Substitutions in a minibinder against a Paraprevotella acyltransferase

The target is an acyltransferase from Paraprevotella, possibly a single domain of it.

Target sequence: MLSIGNDCTFSSTIIDVRKSVAIGNGCTFEDGVVIIDSDAHSLDFRDRRISEKDEANKINAAILIGDNVHVCIGSLILKGVTIGNNVRIGPYAVVTKSIPDNCVVEGNPARRTGYV

Starting binder sequence: QIMKVDISSPNGKILSSKEIDLINQILDLMEKAAKEKKKDRRKLLREARKRVRELLKKNGVDNLTVDVDVTKVPEDDDDDDFGWRFTPVIIIN

Co-folded model of the target and the binder:
Amino acid sequence: MLSIGNDCTFSSTIIDVRKSVAIGNGCTFEDGVVIIDSDAHSLDFRDRRISEKDEANKINAAILIGDNVHVCIGSLILKGVTIGNNVRIGPYAVVTKSIPDNCVVEGNPARRTGYV
Amino acid sequence: QIMKVDISSPNGKILSSKEIDLINQILDLMEKAAKEKKKDRRKLLREARKRVRELLKKNGVDNLTVDVDVTKVPEDDDDDDFGWRFTPVIIIN
Repeated sequence: MLSIGNDCTFSSTIIDVRKSVAIGNGCTFEDGVVIIDSDAHSLDFRDRRISEKDEANKINAAILIGDNVHVCIGSLILKGVTIGNNVRIGPYAVVTKSIPDNCVVEGNPARRTGYV
Repeated sequence: QIMKVDISSPNGKILSSKEIDLINQILDLMEKAAKEKKKDRRKLLREARKRVRELLKKNGVDNLTVDVDVTKVPEDDDDDDFGWRFTPVIIIN
């Protein structure tokens, strides 16, 4: 399931949904942002004959994005993350953990560097 | 519910509730279409594209361009079972 709130802006954003992604109102997603709520298939193609391993790696966890979230260029939002309201995610960030309201986060992995 | 959506707004247009409702209807249509497991890929894609065109025309929205593709994906442990993954590209002008 994918749902998108009102007043959002997208600039070449990829949303890869296997469980659910919910986006609130007034969000901005810049170029190259990727939102993916699952582990990718194992990138080790030598293991593709082992379907049990591929199925064990299909761990999906919902992504929830609140209102007034700005996701800057090239950032990646990963499975199981809940992003609060009024959050700014800096360029090329990799968000692996949930973010409270009113935060600025940056880096890979993303860490709080300020408040909004 | 396997879907990969590419959404872009080249002019930075803010999506209205009408546009969002239509996008959500398109996503729902594709999720339902993906459950038709026994259809030929070409027929499935043709029908999905037709339904999307009809939905856009019915709602009078002329600033959305929607291109649709579909690929076969493996399902769980069933030998011959597979699913469909729609990959809509939605451009907001």

Every structure and outcome below is a computer prediction, and none comes from a laboratory measurement.

Step 1 combines I14L and L27A. The binder's I14, in a loop, rests against target D7, and its L27, in the first helix, against target L2. The modelled interaction gets weaker, and the variant has no reliable placement on the target. Alanine may be too short to cover L2, but the two effects cannot be separated. The starting design remains the current lead.

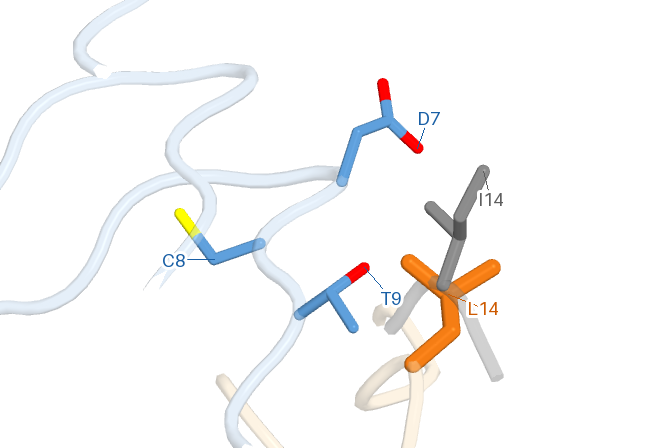
I14L near target D7, C8 and T9, with the old side chain in gray, the new one in orange and target residues in blue. These views use one predicted model apiece and draw its polar contacts as dashes; some don't hold up in repeat predictions, and the text doesn't count them.

Step 2 is V5Q, in the binder's first strand. V5 packs against target L2 and shares a backbone hydrogen bond with target I15. The substitution is predicted to impair binding and is dropped. No dependable complex emerges, but a polar amide is plausibly a poor partner for leucine, and glutamine favors a strand less than valine does.

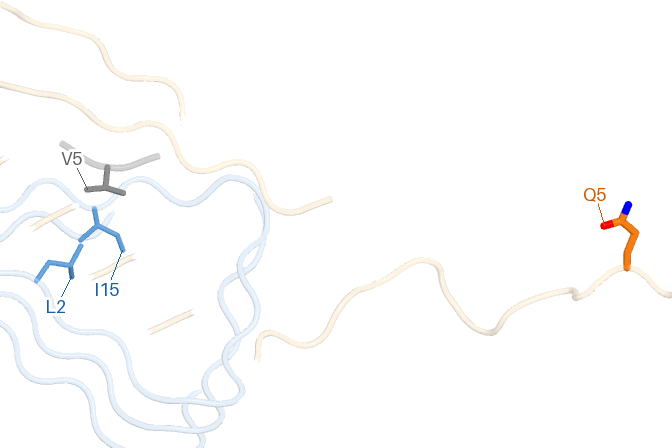
V5Q, laid onto the earlier design's pose, with target L2 and I15.

Step 3 makes S8V, L15F and D76Y. In the binder, strand residue S8 grazes target F10, S11 and S12, and loop residue D76 grazes target E55. Binder L15, also in a loop, packs on target F10 and bonds backbone to backbone with target C8. The modelled interaction gets much weaker, so none is kept. The pose is uncertain; a larger ring might crowd F10, though any of the substitutions could be responsible.

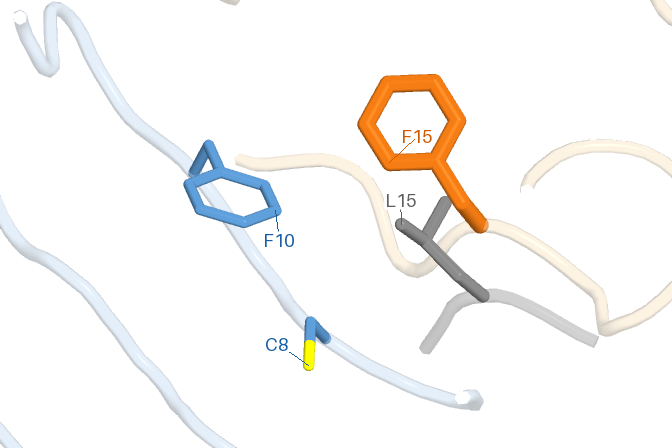
L15F with target C8 and F10.

Step 4 brings D6N, L15M and R85L. Binder D6 lies lightly against target S12, T13 and I14, L15 sits on target F10, and R85, in the third strand, forms a salt bridge with target D16. Together they are predicted to impair binding severely and are discarded. No pose can be trusted. Leucine cannot supply the salt bridge, and methionine is more flexible than the leucine it replaces, so either may contribute.

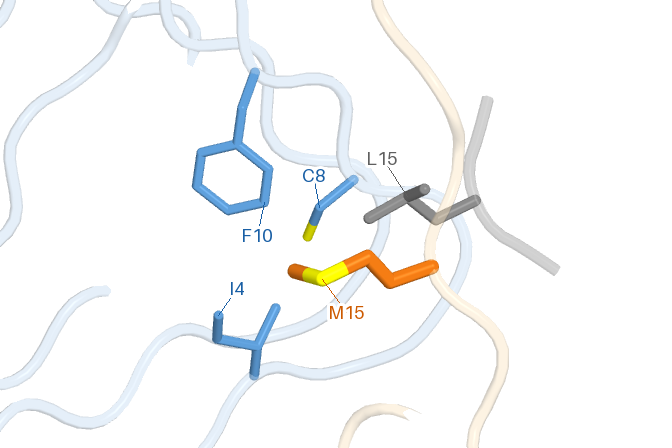
L15M with target I4, C8 and F10.

Step 5 is S17K, at a binder helix position that only brushes target N6. The modelled interaction weakens, and S17 stays. The variant finds no well-defined position, and so light a contact does not explain the loss.

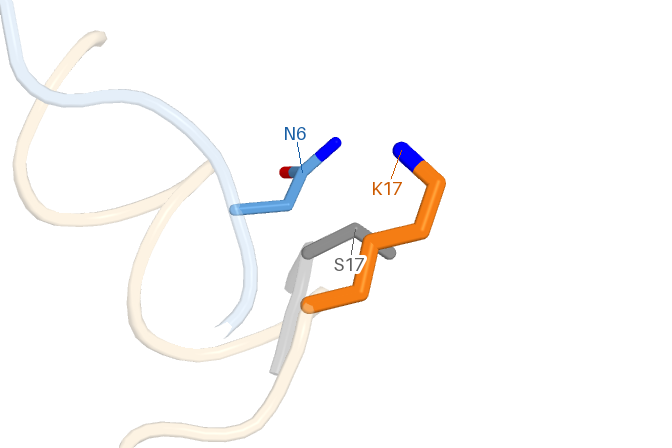
S17K beside target N6.

Step 6 pairs I7R with L15D. Both original binder residues pack on target F10, while the backbone of I7 bonds to target S12 and T13 and that of L15 to target C8. The pair is predicted to impair binding greatly and is set aside. Although the complex is too uncertain to inspect, burying charges against a nonpolar ring is likely to be costly.

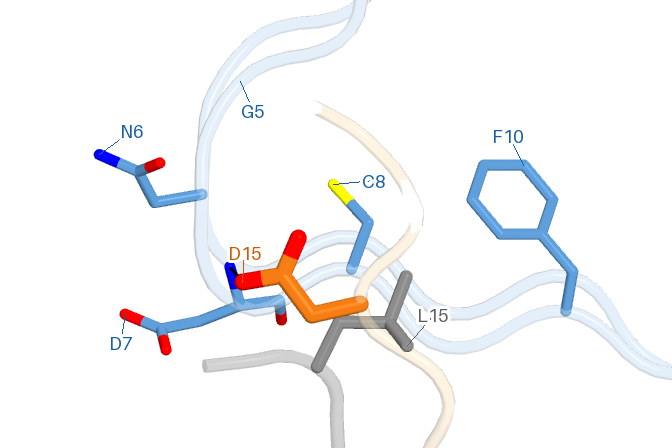
L15D with target G5, N6, D7, C8 and F10.

Step 7 combines D6I and L27F. Binder D6 skims target S12 through I14, and L27 packs on target L2. The modelled interaction gets much stronger, and this variant becomes the current lead. F27 reaches both L2 and I4 of the target, while I6 only skims T13 and I14. Binder S8 and S9 gain hydrogen bonds to the backbone of target S11, although I7 loses its bond to S12 and binder D76 approaches the like charge of target E55. The ring probably covers more hydrophobic surface, and isoleucine may steady the strand, but neither substitution is tested alone.

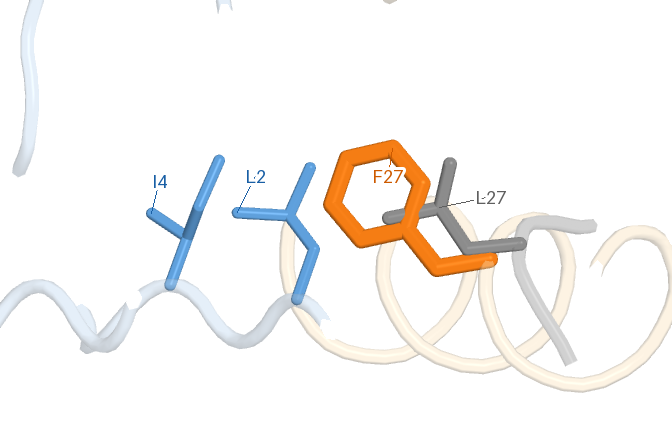
L27F with target L2 and I4.

Step 8 is E75D, in a binder loop, at a residue with no persistent target contact. It is predicted to improve binding and joins the current lead. D75 has no lasting contact either, so the interface offers no explanation.

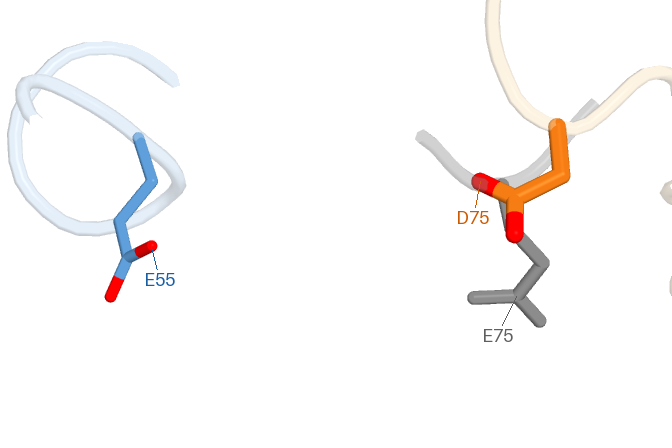
E75D, shown with target E55.

Step 9 makes S8D and K13R. Binder S8 now hydrogen bonds to the backbone of target S11, and loop residue K13 lightly touches target C8 and T9. The modelled interaction gets weaker, so the current lead stands. R13 behaves much like the lysine, whereas D8 packs against and bonds to target S12. Binder I7 regains its bond to S12, but backbone bonds from binder S9 to target S11 and from binder L15 to target D7 disappear. The aspartate may be drawing the chain into a less favorable alignment.

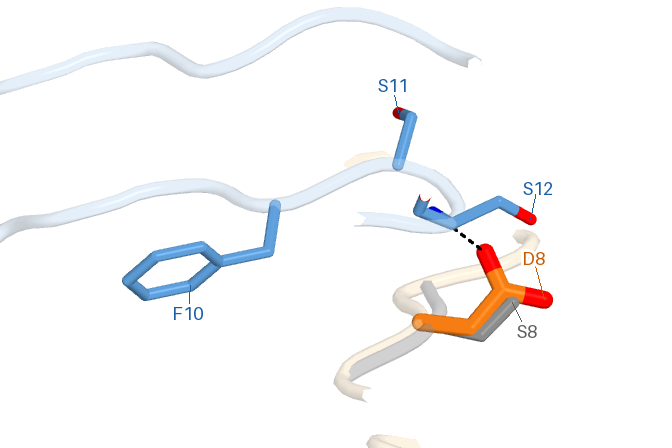
S8D with target F10, S11 and S12.

Step 10 brings I2G, I7L and S8D, all in the first strand. Binder I2 packs on target R18 and K19 and pairs with the backbone of V17. Binder I7 contacts target F10 and T13, and S8 bonds to target S11. The set is predicted to impair binding heavily and is not retained. The binder shifts, leaving G2 and D8 with only glancing contacts. L7 keeps its partners and adds target I15, and binder N24 bonds to the backbone of target L2. However, V5 leaves L2, and the S9 and L15 bonds lost in step 9 are lost again. Flexible glycine and the change at position 8 could both loosen the strand.

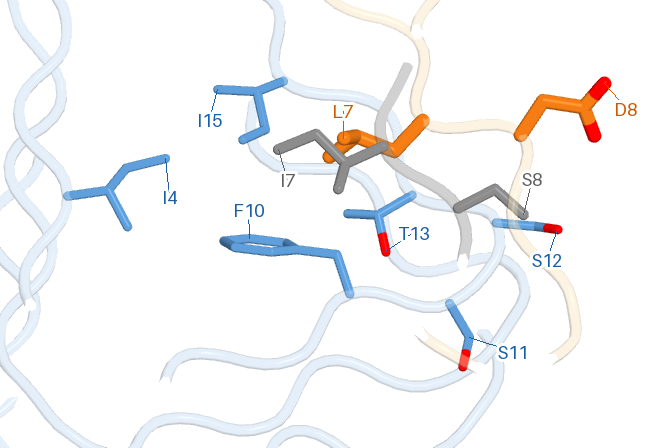
I7L and S8D with target I4, F10, S11, S12, T13 and I15.

Step 11 is S9L, in the loop after the binder's first strand, where S9 makes backbone hydrogen bonds with target F10 and S11. The modelled interaction gets far weaker, and serine is kept. No credible pose results. Since the bonds belong to the backbone, the bulkier side chain presumably acts by disturbing the loop's shape or fit.

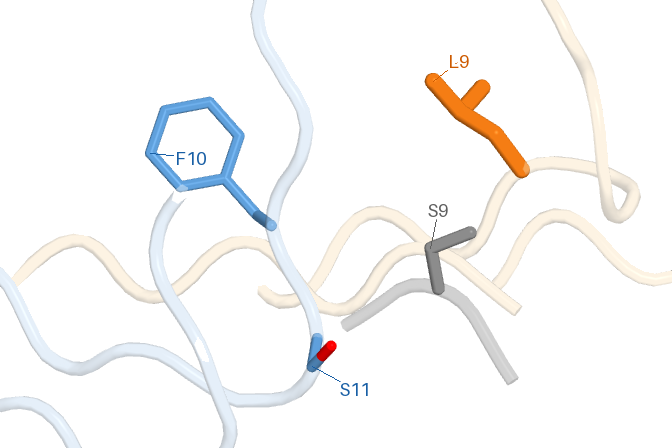
S9L, laid onto the earlier design's pose, with target F10 and S11.

Step 12 pairs I6F with I7L. Binder I6 grazes target T13 and I14, while I7 packs on F10 and bonds to the backbone of T13. Predicted binding is about the same, and the current lead is unchanged. F6 packs on target S12 and I14, and L7 preserves the isoleucine's contacts. Position 7 seems to accept either aliphatic residue, and the extra packing at position 6 brings no evident gain.

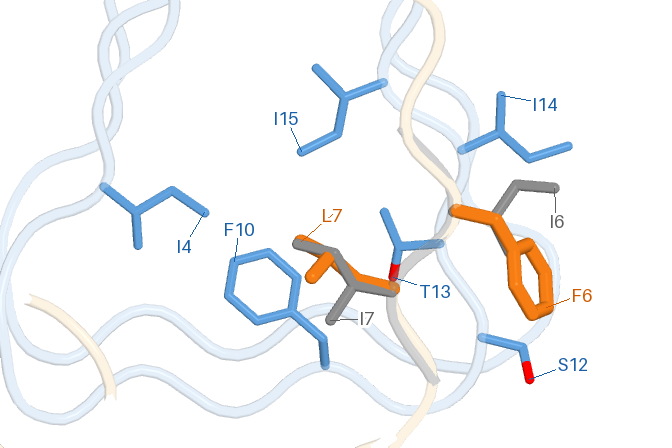
I6F and I7L with target I4, F10, S12, T13, I14 and I15.

Step 13 combines M3Y and I7L. In the binder strand, M3 pairs with the backbone of target V17, and I7 contacts target F10 and T13. The combination is predicted to impair binding sharply and is dropped. The binder's placement is unreliable. Because leucine was tolerated in step 12, tyrosine is the likelier cause, though a backbone contact does not reveal why.

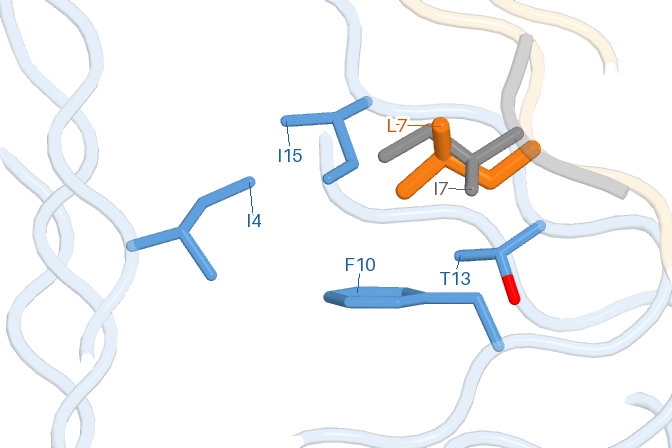
I7L with target I4, F10, T13 and I15.

Step 14 is Q1M, at the binder's N terminus, which just reaches target V17 and R18. The modelled interaction weakens, so Q1 stays. The methionine packs on target M1 and L2 instead. Those contacts look chemically reasonable and do not account for the decline.

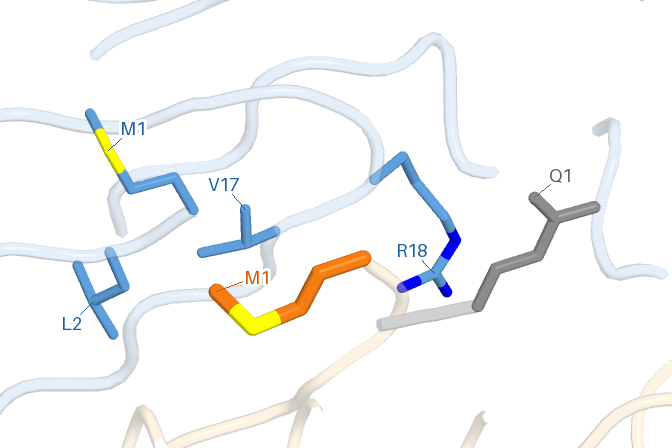
Q1M, with the old binder laid onto the new pose, and target M1, L2, V17 and R18.

Step 15 makes K4R, I20T and D79P. Binder strand residue K4 packs on target I14, helix residue I20 on target I4, G5 and N6, and loop residue D79 has no regular partner. The set is predicted to improve binding and gives the new current lead. R4 keeps I14 and adds packing and a salt bridge with target D16, which binder R85 gives up. T20 touches only target I4, now also met by binder I23, and P79 stays clear of the target. Binder D76 gains a salt bridge with target R18, while L15 loses its bond to target D7. Better charge pairing and a closer helix fit are plausible reasons, but the credit belongs to the set.

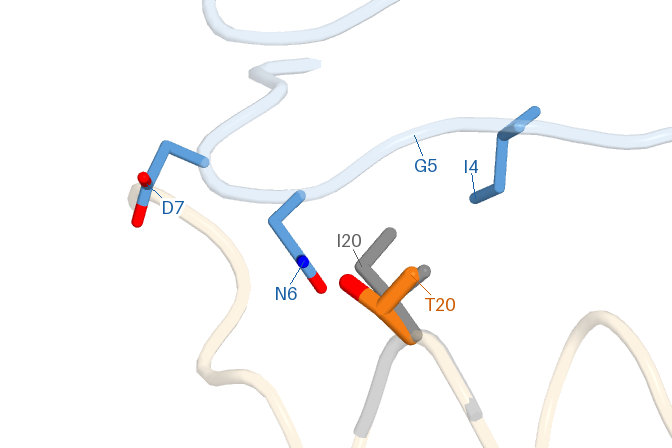
I20T with target I4, G5, N6 and D7.

Step 16 applies S9L to this lead, in which binder S9 still bonds to the backbones of target F10 and S11. Once more the modelled interaction gets much weaker, and the substitution is rejected. L9 holds only the bond to F10, and binder I23 and D76 lose target I4 and R18. A poor fit in this loop apparently spreads to distant contacts.

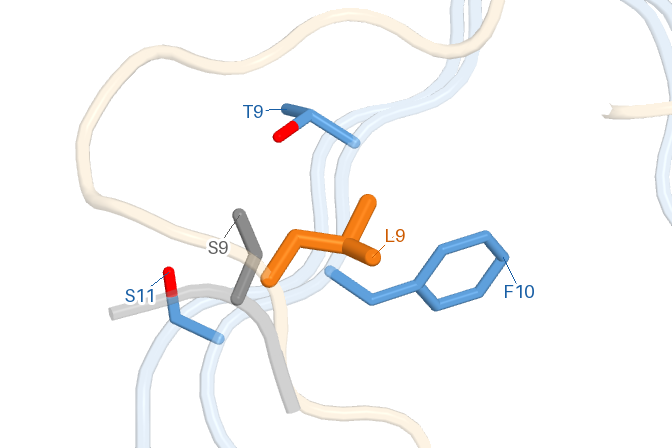
S9L with target T9, F10 and S11.

Step 17 is S8D alone, replacing the binder serine that bonds to the backbone of target S11. It is predicted to impair binding greatly, so S8 stays. D8 merely brushes target S12. Binder K13 gains a backbone bond to target F10, but S9 loses both of its own, and V5 comes off target L2. The small hydroxyl probably sets up the neighboring loop in a way that a carboxylate cannot, consistent with steps 9 and 10.

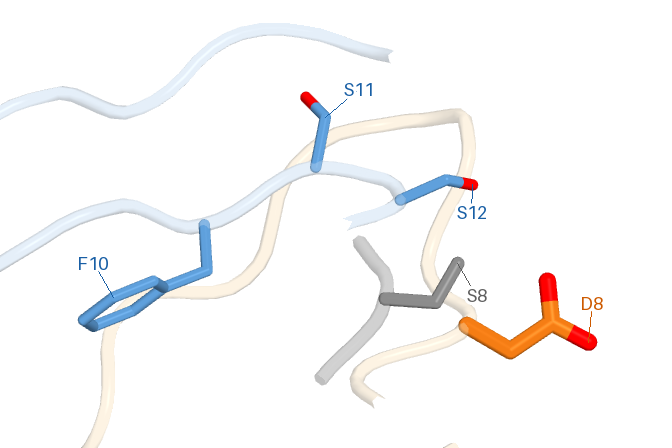
S8D with target F10, S11 and S12.

Step 18 pairs I7L with I14T. Binder I7 contacts target F10 and T13, and binder I14 rests on target D7. The modelled interaction is essentially unchanged, and neither is adopted. L7 keeps the same contacts, and T14 stays on D7 while adding a hydrogen bond to target T9. Binder R4 no longer packs on D16. The small gain and loss may offset each other.

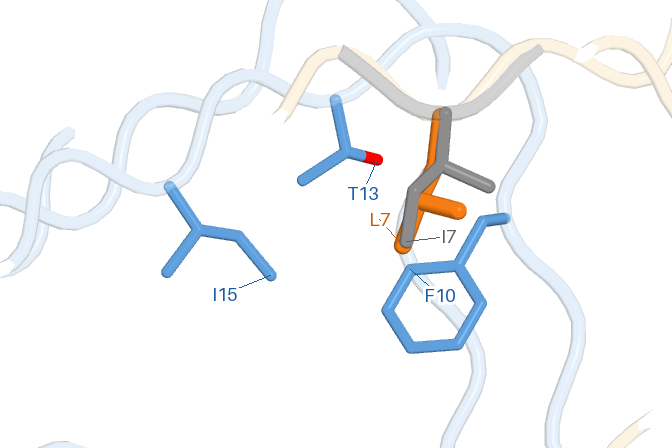
I7L with target F10, T13 and I15.

The best design overall is the one from step 15, carrying K4R, D6I, I20T, L27F, E75D and D79P. Its interface is confidently modelled, and it is predicted to bind far better than the starting design.

Final binder sequence: QIMRVIISSPNGKILSSKETDLINQIFDLMEKAAKEKKKDRRKLLREARKRVRELLKKNGVDNLTVDVDVTKVPDDDDPDDFGWRFTPVIIIN

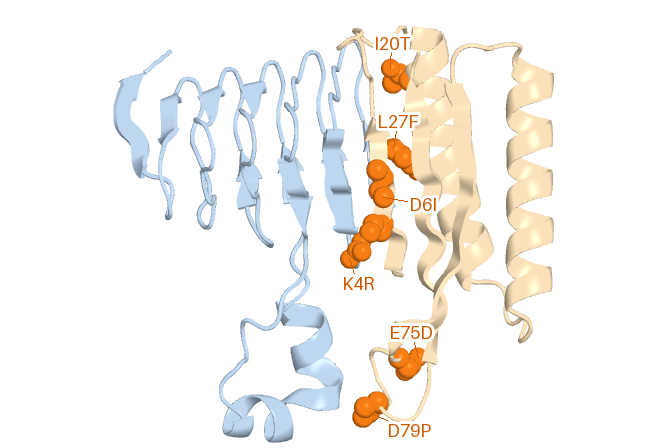
The whole final complex, with the target in pale blue, the binder in pale orange and side chains that differ from the start as orange spheres.

For this target, the predictions favor a binder strand that pairs backbone to backbone, with binder M3, V5 and I7 meeting target V17, I15 and T13. They favor small serines at binder positions 8 and 9, where the chain bonds to target F10 and S11. Aspartate at 8 and leucine at 9 are each predicted to impair binding severely on their own.

They also favor nonpolar cover for the target's L2, I4 and F10. Valine at binder position 5 and phenylalanine at 27 serve L2, with F27, I23 and T20 around I4. Isoleucine or leucine at 7 and leucine at 15 serve F10. Glutamine at 5 and charges around F10 are best avoided, and replacing M3 or L15 looks risky, although those positions change only in combinations.

Finally, the favored design offers opposite charges to target D16 and R18, through binder R4 and D76. Binder positions 6 and 14 appear more permissive, and added contacts there bring no evident benefit in predicted binding.